# A nanobody against the toxin CcdB

The target is CcdB from Nevskiaceae, a member of a bacterial toxin family known for poisoning DNA gyrase. The site lies where several strands meet neighbouring loops and short helices, mixing hydrophobic side chains with charged ones. All structures and binding outcomes here come from computation rather than measurement.

Target sequence: MQFTVYRNLRRSQQDVPYLLDVQSDLLDIGTRMVVPLVAAARFPDHLRRLNPSFTVEDQCVIASTADLAAVISSDLSEPVTSLSAAQHDIRAALEFLLTGIDL

Starting nanobody: QVQLVESGGGLVQAGGSLRLSCAASESTSIGATMGWFRQAPGPEREFVATIKRLTGSTYYRNSVKGRFTISRDNAKNTVYLQMNNMKPEDTAVYYCAAGFITRPTEADKMDYWGQGTQVTVSS

Co-folded model of the target and the binder:
């Protein structure tokens, strides 16, 4: 589901505890585009518009928007929460990535 | 399943060059980062070089800067390590690695590993 936060079950979870699904729910193509949510302590320098911050399970995380990656849909097996209430910040970060225009 | 296959290892004289390749079996679920680690006789795999797949940003161990160059061909799901001016201390098994990690200098945070390829630098 778009804006669903999934637990990263891979070894990389120590640096990237979550993956944020940013793909439209209208596109059912067997894969999802995800943005890594990085532990804030491990993301020292960032552009706030490109890399918005969130709290997930009482942990501060930073969206590493320029690290977009595709995953097979079945790899997103453990939903944690939704960031749909913050979708404006997520959409703004993606728009900034693609156009360089701060809306 | 993501599979990583290394090639290009072998024997080289000190001062010589080798080029390693690592091909991923598929483009999905690999993550944001690919790169190289190496293990000489001893307990630990050490970071050599990584590259971000989307932006092409590169990171190097200090002892290889200026001698090694990591590059990528995303159309082939492949990364390369060009190793120039090689030294006996570069002798190791070189492992391709990949994952969702964004700044990988620690082997225990990589998600996928290749089988390794032996690189030997003779004096």

Numbering is sequential along each chain, with no antibody scheme applied. Each candidate is built on the best design so far, the template, and compared with it. Substitutions are always in the nanobody.

## CDR2 and CDR1 along the 66–75 segment

The first candidate carries L54→P in CDR2, where the leucine rests against CcdB's A66. It scores far below the template, and no reliable complex emerges. Proline both shortens the side chain and constrains the backbone, so it may distort the loop.

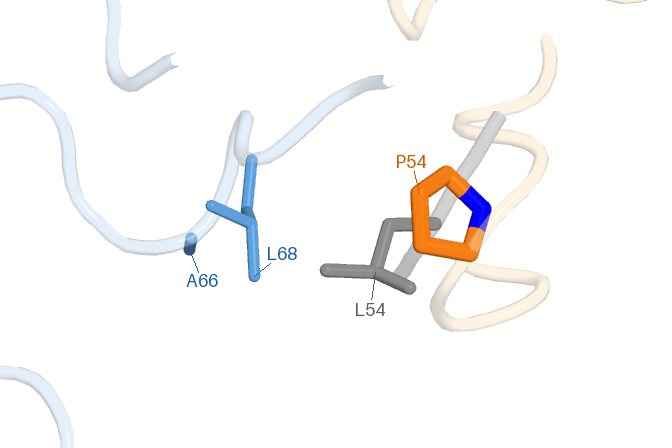
L54→P beside CcdB's A66 and L68, with the old side chain in gray, the new one in orange and target residues in blue. The close-ups each come from a single predicted structure, whose polar contacts are dashed; the text follows the consensus of the predictions, so the two can differ.

T28→M lengthens a CDR1 side chain that only brushes CcdB's T31, A70 and I72. The model finds this candidate much less likely to bind and cannot place it with confidence. There may be too little room for methionine.

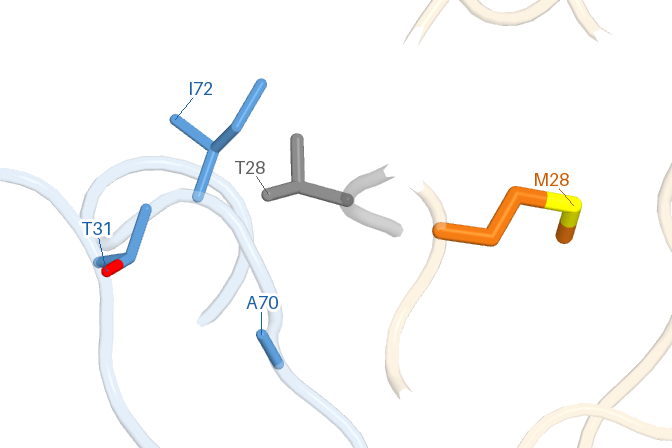
T28→M overlaid on the template's pose, near CcdB's T31, A70 and I72.

Next door, S29→F replaces a serine that pairs backbone to backbone with CcdB's A70 and hydrogen bonds to D75 and the backbone of I72. It falls far below the template, with no dependable pose. Phenylalanine lacks the hydroxyl, and its ring probably pushes the backbones apart.

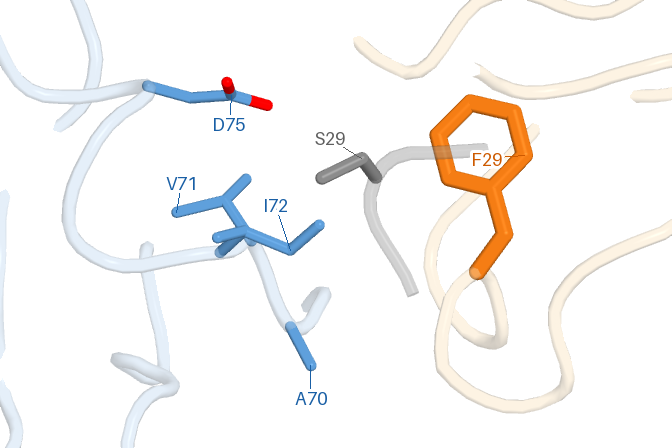
S29→F overlaid on the template's pose, with CcdB's A70, V71, I72 and D75.

T28→S removes a methyl group from the threonine that grazes CcdB's T31, A70 and I72. This candidate scores above the template and replaces it. S28 settles against the target's I72, and the nanobody's T102 gains contact with CcdB's P36. The smaller residue plausibly lets the loop sit closer.

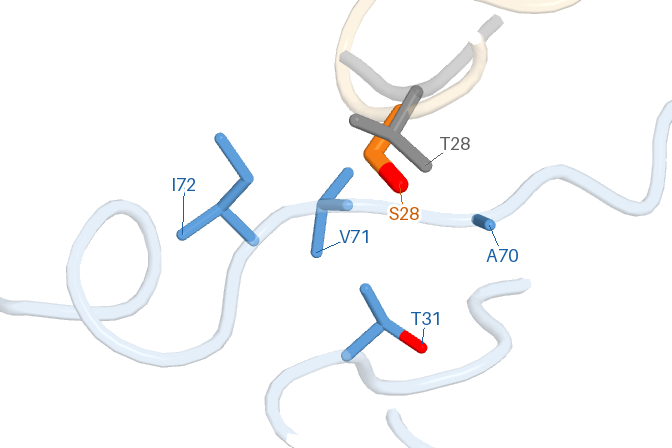
T28→S among CcdB's T31, A70, V71 and I72.

## CDR3 near D15, and the flanking loops

A32→E/I101→N puts polar groups in place of an alanine lying against CcdB's D67 and an isoleucine lying against its D15. By the model, binding is far less likely, and the docking is uncertain. A glutamate beside the target's D67 could be repelled, but either substitution may be responsible.

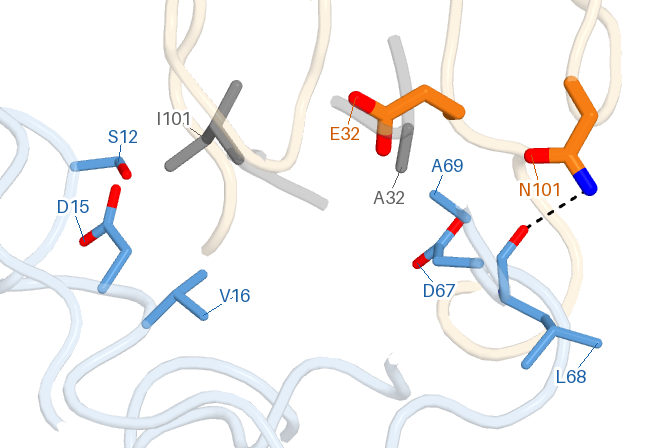
A32→E/I101→N, with CcdB's S12, D15, V16 and D67 to A69.

E106→D shortens a CDR3 acid that forms a salt bridge with CcdB's R42 while sitting close to its similarly charged D15. The candidate scores about level with the template, which stays. The salt bridge disappears and the nearby like charge remains, suggesting that this bridge contributes little.

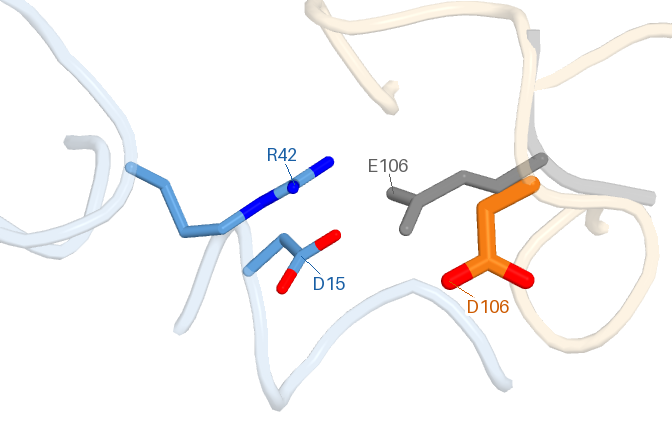
E106→D near CcdB's D15 and R42.

In T55→Y/I101→E, the threonine has only glancing contact with CcdB's A66, and the isoleucine leans on its D15. The pair scores far below the template and yields no trustworthy pose. Acid facing acid is a plausible cause, although the tyrosine's bulk could also matter.

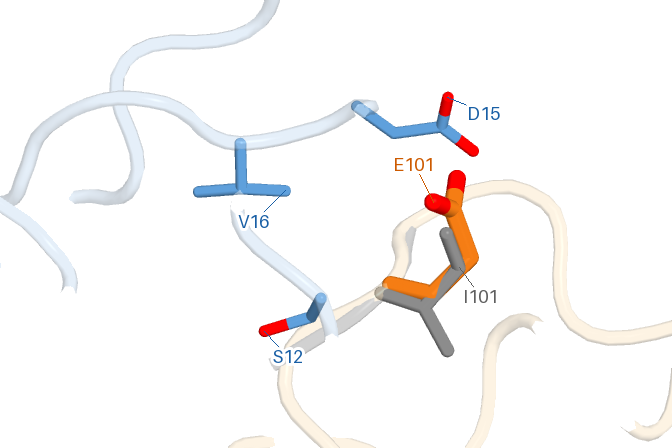
I101→E overlaid on the template's pose, near CcdB's S12, D15 and V16.

S28→K/G31→V/I101→V/Y112→F alters residues that, in order, lie on CcdB's I72, skim A69, lie on D15 and hydrogen bond to R10. The model rates it much less likely to bind, with no settled placement. Crowding in CDR1 or loss of the tyrosine hydroxyl could explain this, but the effects cannot be separated.

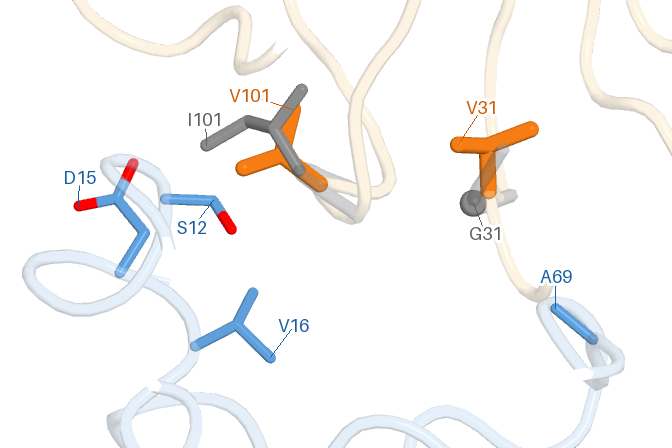
I101→V and G31→V overlaid on the template's pose, with CcdB's S12, D15, V16 and A69.

S28→I/R103→Q changes the serine against CcdB's I72 and an arginine at the fringe of its R42 and P44. This one lands far below the template, without a convincing complex. A branched residue at 28 fits the idea that space is tight there, though the lost arginine may contribute.

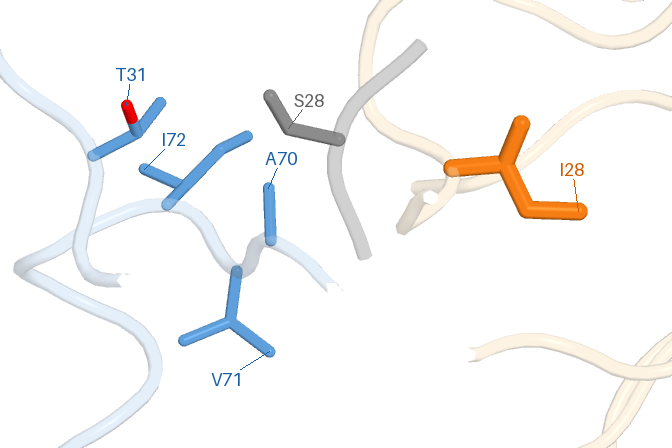
S28→I overlaid on the template's pose, near CcdB's T31, A70, V71 and I72.

I101→F/Y112→N exchanges the isoleucine on CcdB's D15 and the tyrosine bonded to its R10. Predicted binding is far less likely, and the pose is unreliable. The new ring may be too bulky, or the asparagine too short to reach the target's arginine.

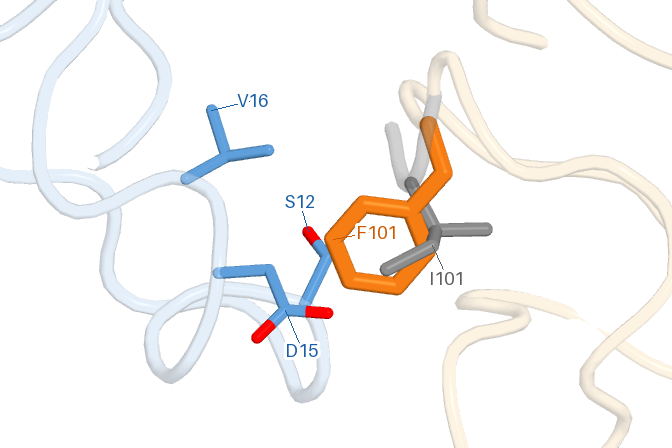
I101→F beside CcdB's S12, D15 and V16.

A32→K/L54→V/I101→N/Y112→W spans all three CDRs, at residues touching CcdB's D67, A66, D15 and R10 respectively. It scores far below the template, and the model finds no firm arrangement. Candidates with either charge at 32 have now fared badly, which hints at a size limit, but both also carry I101→N.

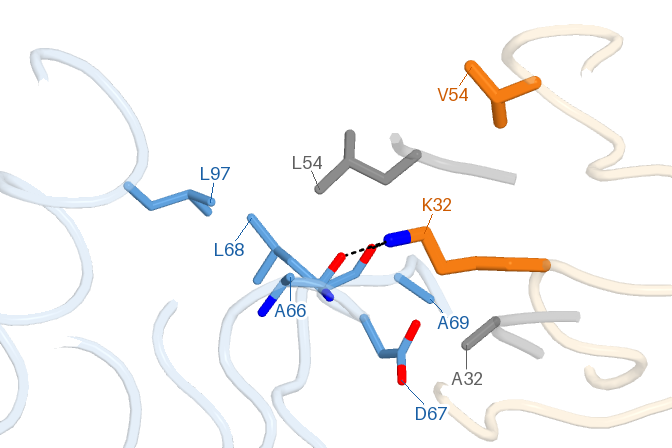
A32→K and L54→V, with CcdB's A66 to A69 and L97.

G31→R/K109→R replaces the glycine skimming CcdB's A69 and a lysine that lies against its Q14 and D15, forms a salt bridge with D15 and sits near R42. The candidate is much less likely to bind, by the model, and has no credible pose. Position 109 keeps its charge, so the drastic change at 31 is the likelier cause.

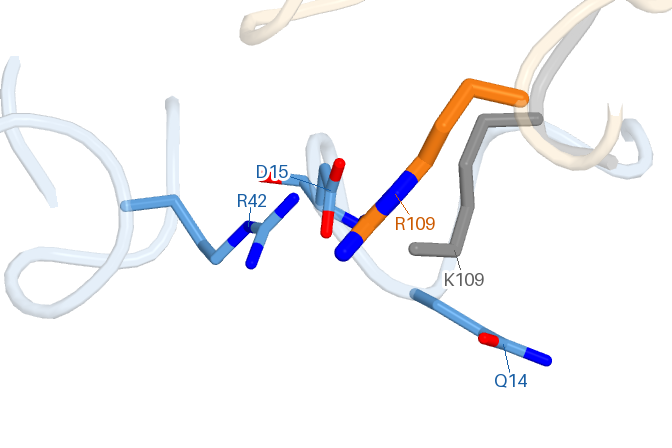
K109→R overlaid on the template's pose, near CcdB's Q14, D15 and R42.

G31→R alone changes just that glycine beside CcdB's A69. It too scores far below the template, with its placement unresolved. This substitution is therefore sufficient for such a drop, leaving the effect of K109→R unknown. Position 31 probably needs glycine's small size or backbone freedom.

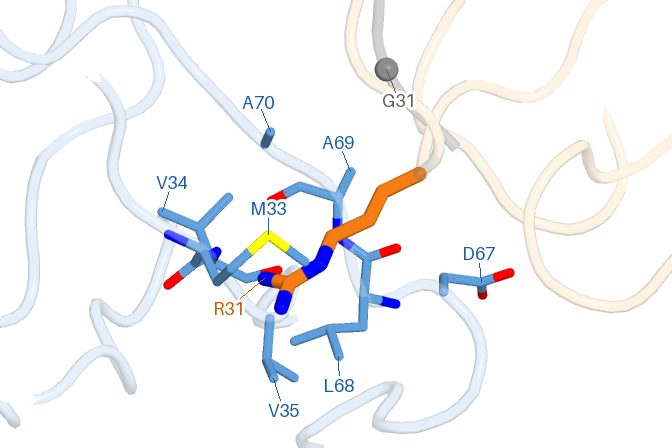
G31→R overlaid on the template's pose, with CcdB's M33 to V35 and D67 to A70.

## The hydrophobic patch and its polar rim

In T102→V/M110→W, the threonine sits against CcdB's P36, V38 and D67, while the methionine just reaches its R11. The model judges this candidate more likely to bind, and it becomes the template. V102 now contacts the target's D15, V38 and R42, and W110 remains marginal. The nanobody's F100, already against CcdB's R10, L19 and V71, adds V16, V34 and P36. Meanwhile I101 leaves the target's D15, and E106 moves away from both D15 and R42. Trading a hydroxyl for a methyl may let CDR3 seat F100 more deeply, although the tryptophan could also help shape the loop.

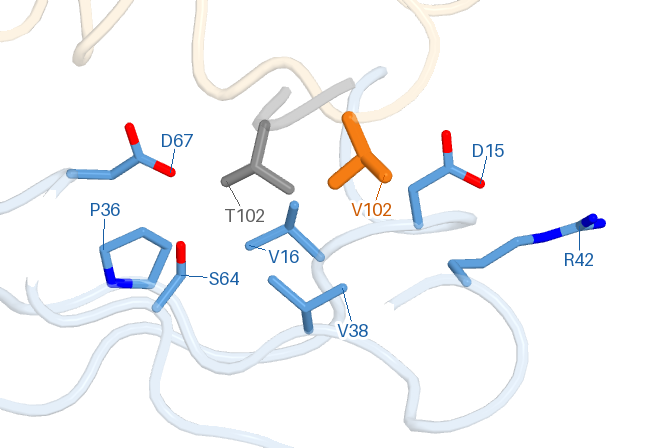
T102→V among CcdB's D15, V16, P36, V38, R42 and D67.

E26→K/V102→I reverses a charge at the edge of CcdB's I72 and enlarges the valine on its D15, V38 and R42. It scores about the same as the template, which is retained. K26 has no lasting contact, and I102 keeps the valine's partners, so the extra carbon apparently finds little to do.

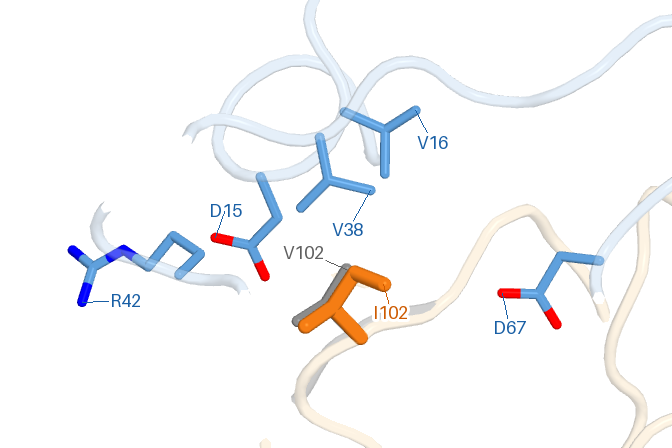
V102→I with CcdB's D15, V16, V38, R42 and D67.

S29→T/D111→E modestly enlarges the serine bonded to CcdB's A70, I72 and D75, and an aspartate that lies on its R10 and hydrogen bonds to S12 and the backbone of R11 and S12. The candidate scores below the template. E111 gains a salt bridge with the target's R10 and keeps the S12 bonds, but loses the R11 bond. T29 gives up the serine's hydrogen bonds, instead resting on CcdB's I72 and bonding through its backbone to R10, while S28 pairs with the I72 backbone. F100 also loses the target's V16 and V34, and K109 no longer lies against Q14. CDR1 seems to slip along the strand, at a cost the new salt bridge does not repay, though neither substitution is tested alone.

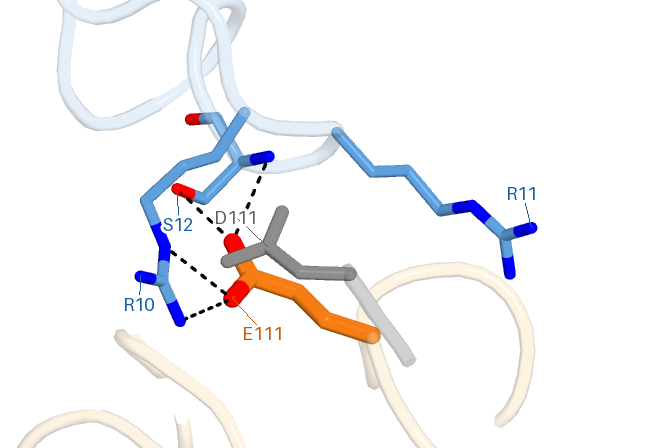
D111→E beside CcdB's R10, R11 and S12.

R53→L/I101→V/P104→V/K109→A changes three residues with no persistent target contact, plus the lysine that hydrogen bonds to CcdB's Q14 and lies against Q14 and D15. This candidate scores above the template and is carried forward. L53, V101 and V104 remain out of steady contact, A109 only brushes the target's S12 and D15, and D111 gains packing against S12. The contacts do not readily explain the gain; removing positive charge near an arginine-rich surface might help. Valine at 101 is evidently tolerated in this setting.

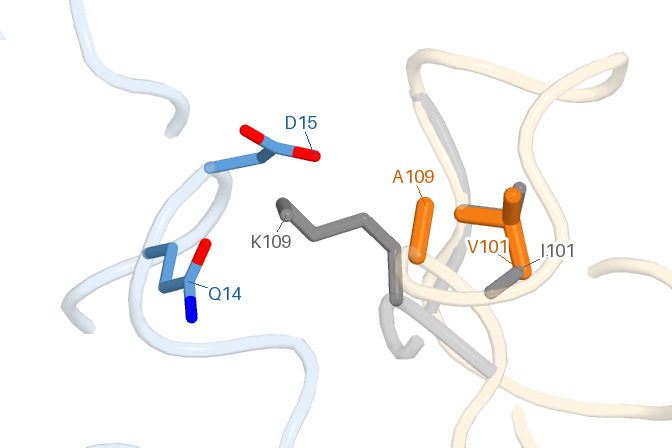
K109→A and I101→V, with CcdB's Q14 and D15.

## The resulting interface

That candidate is the best of the run, carrying T28→S/R53→L/I101→V/T102→V/P104→V/K109→A/M110→W. By the model, it is far more likely to bind than the starting nanobody, and its interface is confidently predicted.

Final nanobody: QVQLVESGGGLVQAGGSLRLSCAASESSSIGATMGWFRQAPGPEREFVATIKLLTGSTYYRNSVKGRFTISRDNAKNTVYLQMNNMKPEDTAVYYCAAGFVVRVTEADAWDYWGQGTQVTVSS

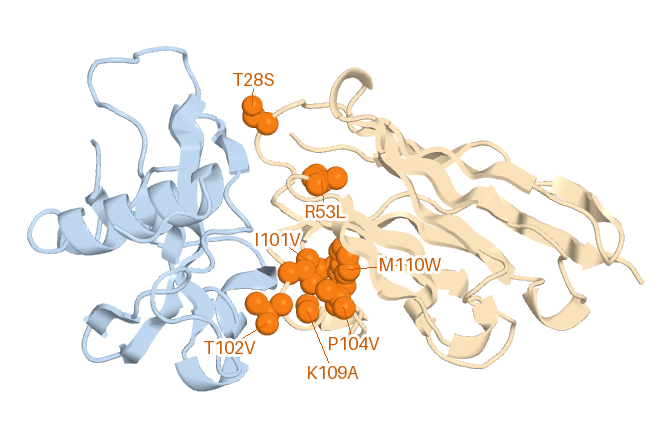
The whole final complex, with CcdB in pale blue, the nanobody in pale orange and side chains that differ from the start as orange spheres.

The predictions favor a hydrophobic centre ringed by closely fitted polar contacts. The nanobody's aromatic F100, never itself varied, covers CcdB's R10, V16, L19, V34, P36, A69 and V71. Beside it, position 102 suits valine or isoleucine against the target's D15, V38 and R42.

In CDR1, the predictions favor small residues: serine at 28 against CcdB's A70 and V71, serine at 29 bonding to A70, I72 and D75, glycine at 31, and probably alanine at 32 against D67. Around the rim, the nanobody's K52 and R103 form salt bridges with the target's D67 and D15 respectively, the short acid D111 holds R10 to S12, and Y112 hydrogen bonds to R10.

The clearest things to avoid are bulk at 28, 29 or 31 and proline at 54. Charges at 32, polar residues at 101 and replacements for Y112 are suspect, but appear only in combinations. An added salt bridge does not appear worth disturbing the CDR1 hydrogen bonds or the packing of F100.